# Side-chain replacements in a nanobody against a Chryseobacterium SH3 domain-containing protein

A small hydrophobic patch surrounded by lysines, glutamates and exposed backbone poses a chemical problem: a binder must cover the nonpolar surface without leaving buried polar groups unpaired. Such a site, formed by strands and loops of an SH3 domain-containing protein from Chryseobacterium, was the target for a nanobody (VHH). All structures and effects on binding were computed, and none was tested experimentally.

Target sequence: MKYIYPKESNTNFIIQDSDGFTNLRKEKNSSSQILQKINTGEQVEVLDQNGDWWLVVSKEGKKGYVHKSRIKSE

Starting nanobody: QVQLQESGGGLVEAGGSLRLSCLGSGLTSDLVWMGWFRQAPGKEREFVASIFANGRLLNYADSVKGRFTISRDNAKNTVYLQMSSLKPEDTAVYYCAGLSINVPLVWGQGTQVTVSS

Computed backbone of the complex, before any changes:
């Protein structure tokens, strides 16, 4: 039995924002605490695509919400 | 309920190599991200390297690119940090971290790496 189970995915998600970055937020709204900034071009892991605010993980391991309009799939 | 334990730290001369291991136990199949951080005396803990669940995305801090390699062995529930071309500036306590969807970030206890000149 494997104890670390990698998630299989063929879809890459990349931050794309004309400001050069987007805010990773604690809650699904634009007024909640900013946990970090994620630069345009950085890949993220998307954990949940329910609604307009998607749950993502940054390269530094911070989990939070980004509005789907700032996420490009490839 | 994930627990992480680092090993492989020690004293090494500049230019040398060392491999750190991070053994996971518990519900490790839920991990979506694992990474390494380090903290030198008097400094903030800083990001070193990470690997996403799909194994495809490897990330490195600029200060370690080309010298450190993160990898994982799913059969052993272990993530590795292979360190090469070590410098005195790499001296720090190295921490493994793991993230699952439903719980806060889990930290290991840390392993000391000391690089002598």
């Amino acid at each position: 039995m494997k104890y670390i189970y990698p998630k299989e995915s063929n879809t890459n998600f990349i931050i794309q924002d004309s400001d050069g970055f987007t805010n990773l937020r604690k809650e699904k709204n634009s007024s909640s605490q900013i946990l970090q900034k994620i630069n345009t071009g950085e890949q993220v892991e998307v954990l949940d695509q329910n609604g307009d605010w998607w749950l993502v993980v940054s390269k530094e391991g911070k989990k939070g919400y980004v509005h789907k309009s700032r996420i490009k799939s490839e | 309920q994930v627990q992480l334990q680092e090993s492989g730290g020690g004293l090494v001369e500049a230019g040398g190599s060392l491999r750190l291991s991070c053994l996971g136990s518990g519900l490790t199949s839920d991990l979506v991200w694992m990474g390494w951080f380090r903290q030198a005396p008097g400094k903030e803990r800083e990001f070193v390297a990470s690997i996403f669940a799909n194994g495809r995305l490897l990330n490195y801090a600029d200060s370690v690119k080309g010298r450190f390699t993160i990898s994982r062995d799913n059969a052993k529930n272990t993530v590795y940090l292979q360190m090469s071309s070590l410098k005195p500036e790499d001296t720090a306590v190295y921490y493994c971290a793991g993230l699952s969807i439903n719980v806060p970030l889990v930290w290991g206890q840390g392993t000391q790496v000391t690089v002598s000149s």

Numbering is sequential along each chain, not an antibody scheme, and residues belong to the nanobody unless assigned to the target. Each mutant was made from, and compared with, the best design so far.

## 1. Leucine in place of Asn59

Leucine was examined at this position in the second binding loop, CDR2, and predicted binding was diminished. Asn59 had rested against target Lys59, whereas the mutant could not be placed reliably. A polar amide may suit that charged neighbor better than a hydrocarbon.

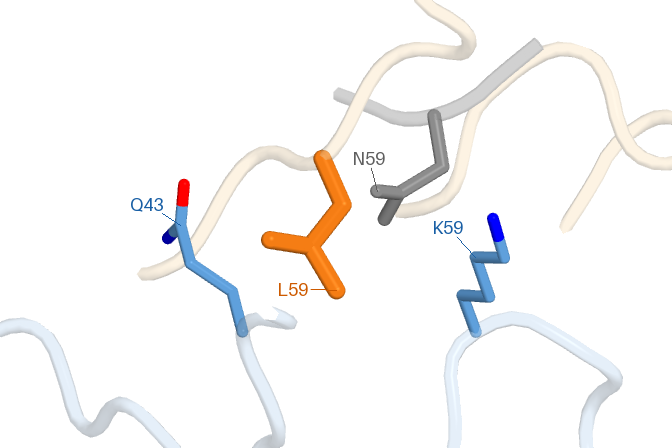
Leucine (orange) in place of Asn59 (gray), with target Gln43 and Lys59 (blue). Throughout, dashed lines are the polar contacts of just the one model drawn; the text goes by what most predictions agree on, which may be fewer bonds.

## 2. Methionine in place of Thr28 and lysine in place of Ser100

In silico, this pair lowered affinity. Thr28 in CDR1 had grazed target Tyr5, and the backbone of Ser100 in CDR3 had hydrogen-bonded to target Lys63. No dependable pose emerged. Repulsion between the lysines was plausible, but neither replacement was tested alone.

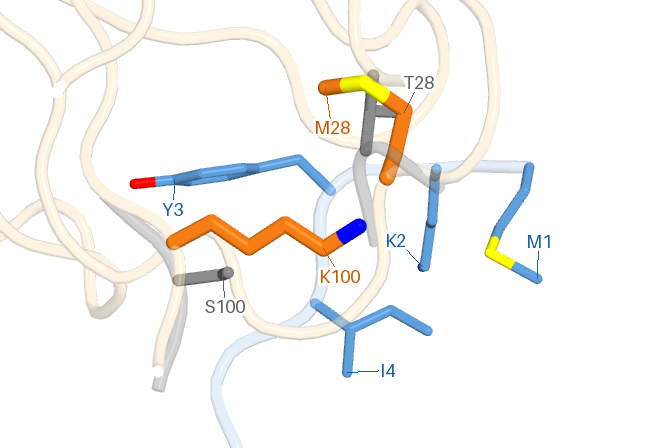
Methionine in place of Thr28 and lysine in place of Ser100, with target Met1 through Ile4.

## 3. Asparagine in place of Gly55

Here asparagine in CDR2 raised predicted binding and was carried forward. Glycine had made no persistent contact, while Asn55 hydrogen-bonded to target Glu45, a natural partner for an amide donor. The pose also shifted and Ile101 met target Tyr3, so the gain may have extended beyond one bond.

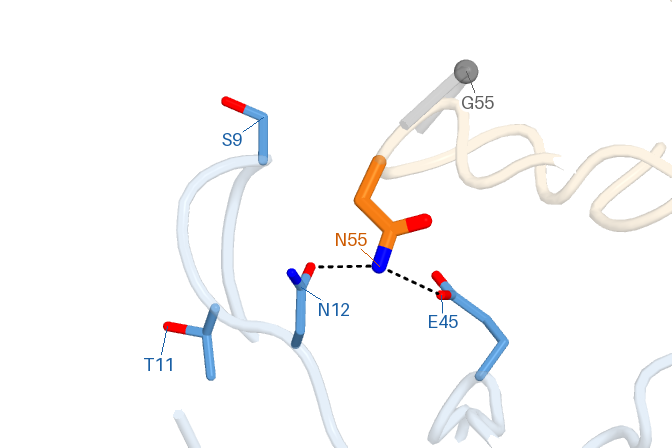
Asparagine in place of Gly55, overlaid in the new pose, with target Ser9, Thr11, Asn12 and Glu45.

## 4. Arginine in place of Ser50

Relative to the best design so far, arginine made the modelled interaction much weaker. Ser50 in CDR2 had hydrogen-bonded to the backbone of target Lys59, and the mutant had no convincing pose. A position so close to the target's main chain probably lacked room for arginine.

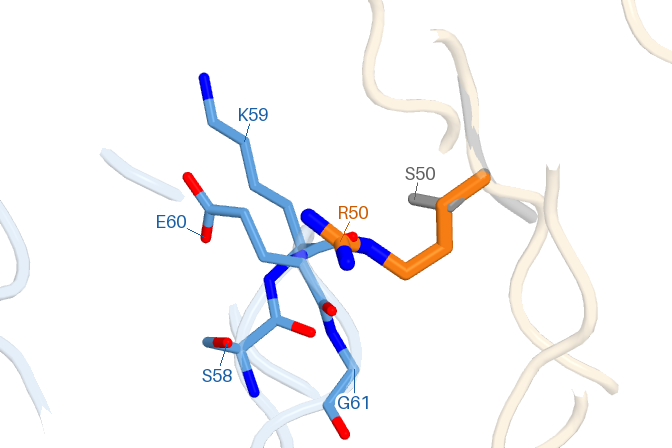
Arginine in place of Ser50, overlaid on the earlier pose, with target Ser58 through Gly61.

## 5. Methionine in place of Trp33

This CDR1 mutant was predicted to bind worse. Tryptophan had covered target Val57, Glu60 and Gly61 and hydrogen-bonded to the backbone of target Lys59; methionine reached only Gly61. Phe52 also lost target Val57, and Ser100 its bond to target Lys63. New contacts from Phe37, Leu99 and Asn102 apparently did not compensate.

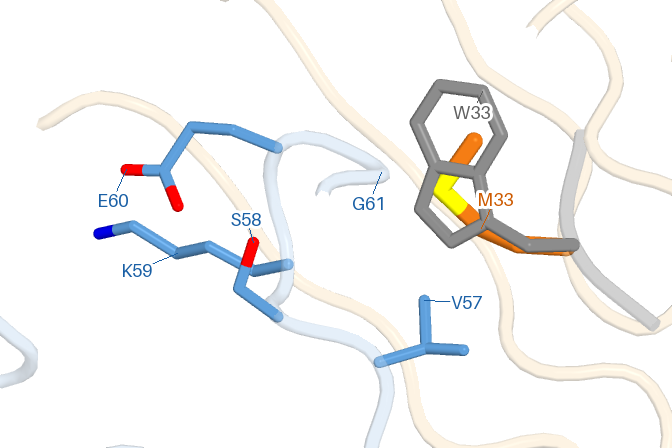
Methionine in place of Trp33, with target Val57 through Gly61.

## 6. Methionine in place of Asn55

According to the model, methionine likely diminished binding. The hydrogen bond to target Glu45 disappeared and no lasting contact replaced it, consistent with a thioether's inability to donate such a bond.

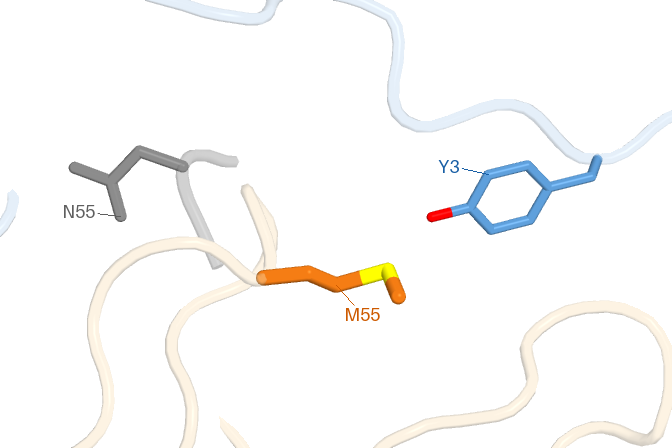
Methionine in place of Asn55, overlaid in the new pose, with target Tyr3.

## 7. Aspartate in place of Phe52

When aspartate was examined at this CDR2 position, predicted binding was greatly diminished. The ring had lain across target Val44, Glu45, Val57 and Ser58, and without it the pose became uncertain. Aspartate probably both removed nonpolar packing and brought a like charge toward target Glu45.

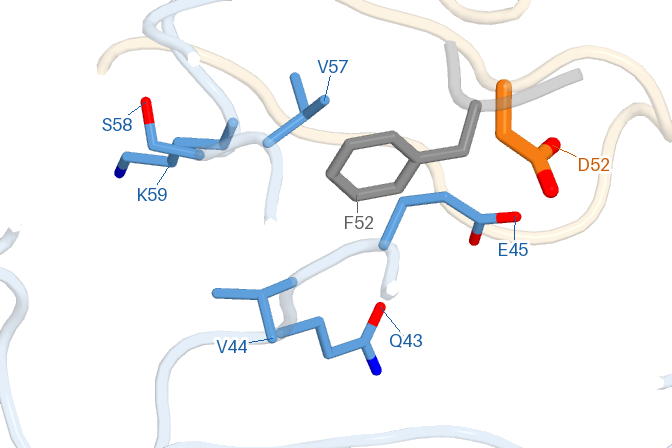
Aspartate in place of Phe52, overlaid on the earlier pose, with target Gln43 through Glu45 and Val57 through Lys59.

## 8. Leucine in place of Val32 and histidine in place of Asn55

In silico, these replacements reduced affinity. Val32 had touched target Tyr5 and Leu47, whereas leucine met target Val57, and histidine lost the bond to target Glu45. Elsewhere, Leu99 gained target Gly61 and Phe52 lost target Ser58. The missing bond echoed mutant 6, although either replacement could have been responsible.

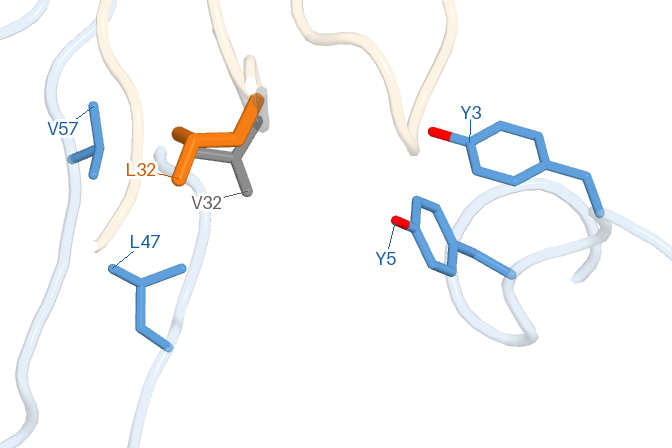
Leucine in place of Val32, with target Tyr3, Tyr5, Leu47 and Val57.

## 9. Histidine in place of Trp33 and glutamine in place of Asn59

Here the pair sharply lowered computed binding. Both original residues had engaged target Lys59, and the mutant gave no trustworthy complex. A smaller, more polar ring may have covered that loop poorly, but its effect could not be separated from that of the longer amide.

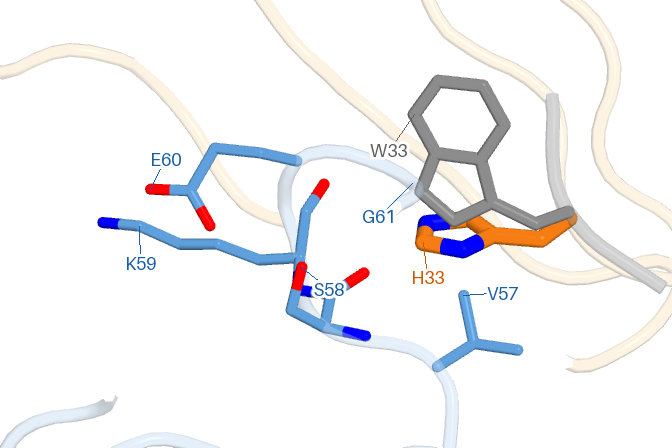
Histidine in place of Trp33, overlaid on the earlier pose, with target Val57 through Gly61.

## 10. Aspartate in place of Asn54

Compared with the best design so far, aspartate made the predicted interaction far weaker. Asn54 in CDR2 had leaned on target Tyr5; the mutant found no reliable orientation. Because the two side chains are similar in size, charge was the likely cause, perhaps through repulsion from nearby target Glu45.

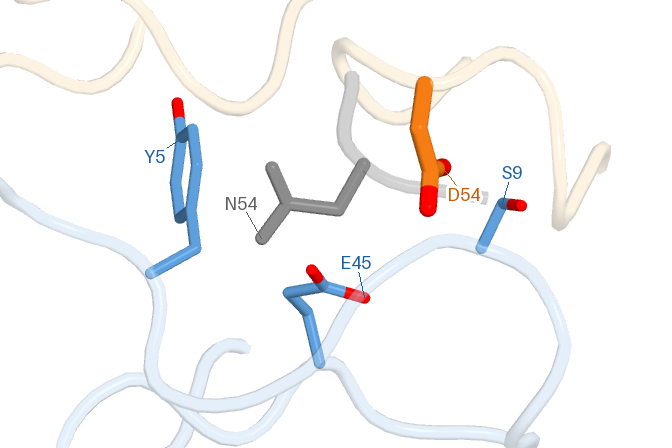
Aspartate in place of Asn54, overlaid on the earlier pose, with target Tyr5, Ser9 and Glu45.

## 11. Arginine in place of Asn54

The arginine mutant was predicted to bind better and became the best design so far. Arg54 retained target Tyr5 and added target Glu8, Ser9 and Glu45, hydrogen-bonding to Ser9 both between backbones and through a side chain. A long, positive residue appeared to suit this acidic neighborhood, in keeping with the aspartate result.

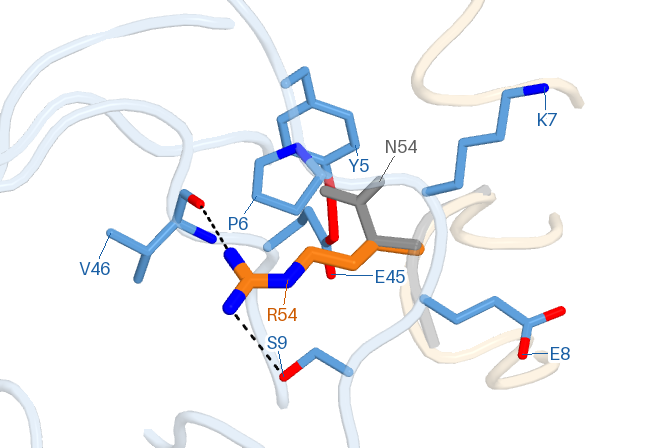
Arginine in place of Asn54, with target Tyr5 through Ser9, Glu45 and Val46.

## 12. Phenylalanine in place of Leu99

The model indicated that phenylalanine likely diminished binding by a wide margin. The ring kept leucine's contact with target Val57 and added target Gly61, but Ile101 lost its backbone hydrogen bond to target Lys63, and Leu57 left target Asn12. The extra bulk may have displaced CDR3.

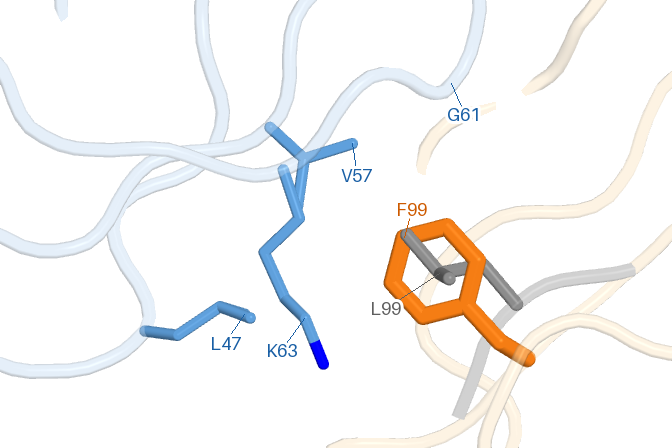
Phenylalanine in place of Leu99, with target Leu47, Val57, Gly61 and Lys63.

## 13. Alanine in place of Leu57

Alanine was examined in CDR2, and predicted binding was enhanced, so it was retained. Leucine had pressed against target Asn12 and Gln43, while alanine only brushed Gln43, and Arg54 lost a hydrogen bond to target Ser9. These losses did not explain the gain, though withdrawing a hydrophobic group from polar amides may have helped.

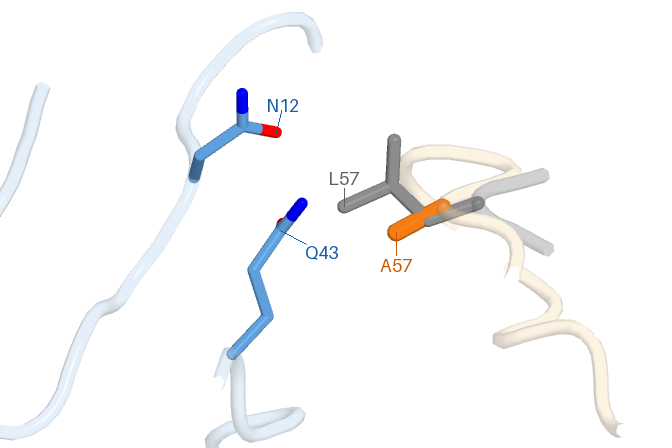
Alanine in place of Leu57, with target Asn12 and Gln43.

## 14. Proline in place of Leu27 and glycine in place of Ser29

In silico, this pair left affinity essentially unaltered, and it was not kept. Neither CDR1 position held a stable target contact before or after, which probably explained the tolerance.

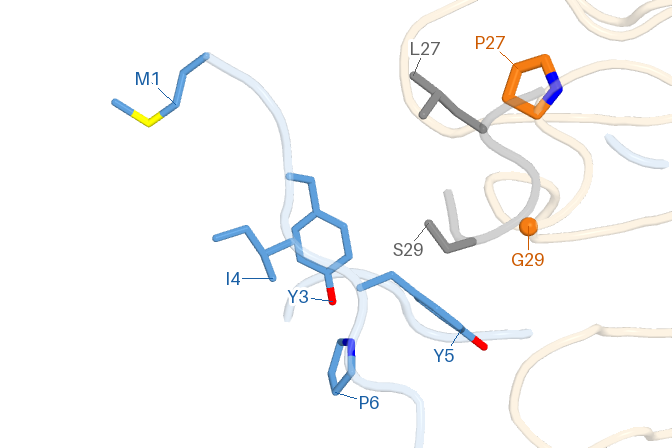
Proline in place of Leu27 and glycine in place of Ser29, with target Met1 and Tyr3 through Pro6.

## 15. Leucine in place of Trp33

Here leucine kept predicted binding about steady, and tryptophan stayed. Leucine touched target Lys59 and Gly61 but gave up target Val57, Glu60 and the hydrogen bond, while Phe52 lost target Lys59. New contacts may have compensated: Val32 reached target Glu45 and Val57, and Arg54 reached target Lys7.

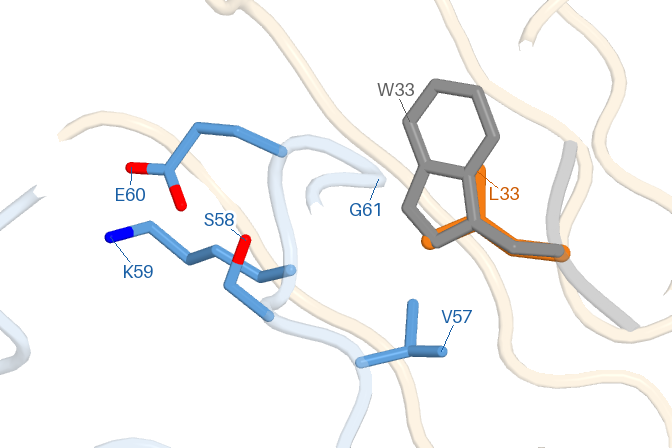
Leucine in place of Trp33, with target Val57 through Gly61.

## 16. Tyrosine in place of Trp33 and leucine in place of Ala53

Relative to the best design so far, these replacements made the modelled interaction stronger, and both were carried forward. Tyrosine preserved tryptophan's contacts, adding packing against target Lys59 and a hydrogen bond to the backbone of target Gly61. Leu53, like alanine, merely skimmed target Glu45. Asn59 and the Leu58 backbone gained hydrogen bonds to target Gln43. The fit appeared closer, but neither replacement could be credited alone.

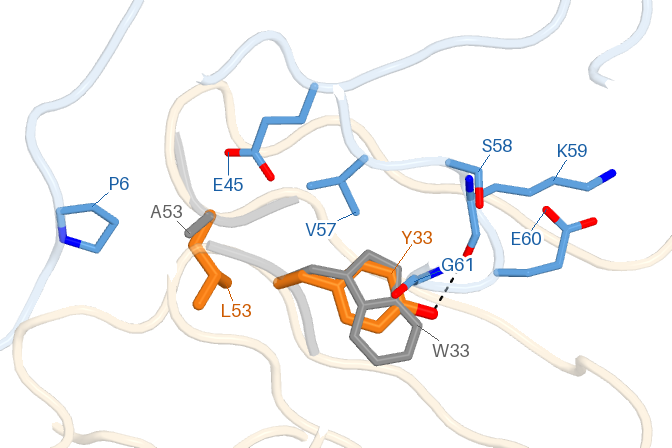
Tyrosine in place of Trp33 and leucine in place of Ala53, with target Pro6, Glu45 and Val57 through Gly61.

## 17. Phenylalanine in place of Tyr33

The phenylalanine mutant was predicted to bind about equally well, and tyrosine remained. The ring covered the same target residues without hydrogen-bonding to the backbone of target Lys59 or Gly61, suggesting that packing mattered more than the hydroxyl.

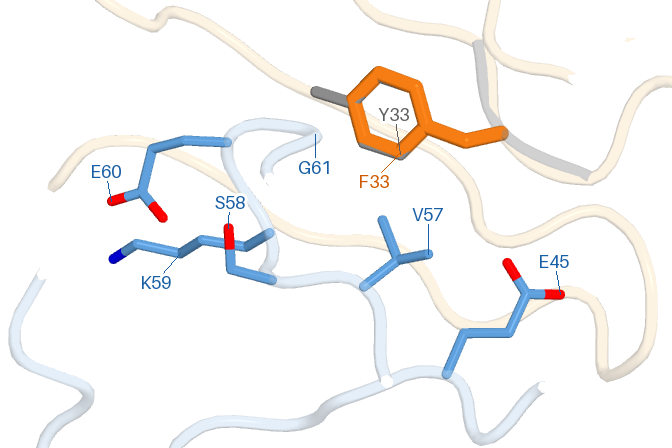
Phenylalanine in place of Tyr33, with target Glu45 and Val57 through Gly61.

## What the predictions favored

The best design overall was mutant 16, carrying Tyr33, Leu53, Arg54, Asn55 and Ala57. Its interface was modelled with confidence, and its predicted binding far exceeded that of the starting nanobody.

Final sequence: QVQLQESGGGLVEAGGSLRLSCLGSGLTSDLVYMGWFRQAPGKEREFVASIFLRNRALNYADSVKGRFTISRDNAKNTVYLQMSSLKPEDTAVYYCAGLSINVPLVWGQGTQVTVSS

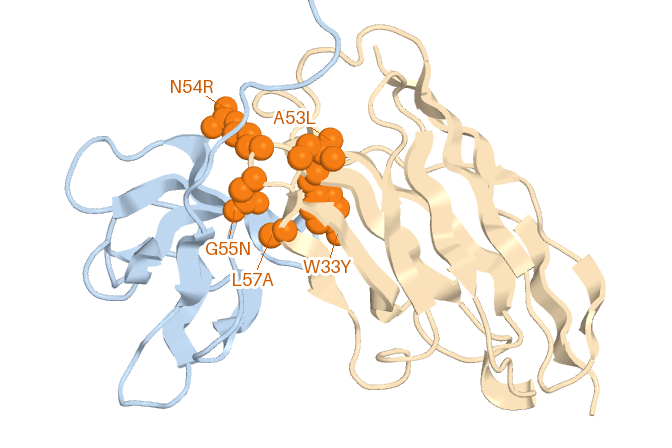
The final complex, with the target pale blue, the nanobody pale orange and the replaced side chains as orange spheres.

The predictions favored nonpolar coverage of target Val57 and the adjoining loop, supplied by Phe52, Leu99 and tyrosine or phenylalanine at position 33, where leucine had also matched tryptophan. Val32 and Ile101 covered target Leu47, and framework Phe37 and Phe47 met target Glu60.

Around this core, they favored a long, positive side chain at position 54 near target Glu45, a small one at 57, and compact polar residues at 50, 55 and 59. Asn55 ultimately bonded to target Asn12 and the backbone of target Thr11, so its polarity may have mattered more than a particular partner. The changes to avoid were negative charge at 52 or 54, methionine at 33, hydrophobic replacements at 55 or 59, and added bulk at 50 or 99.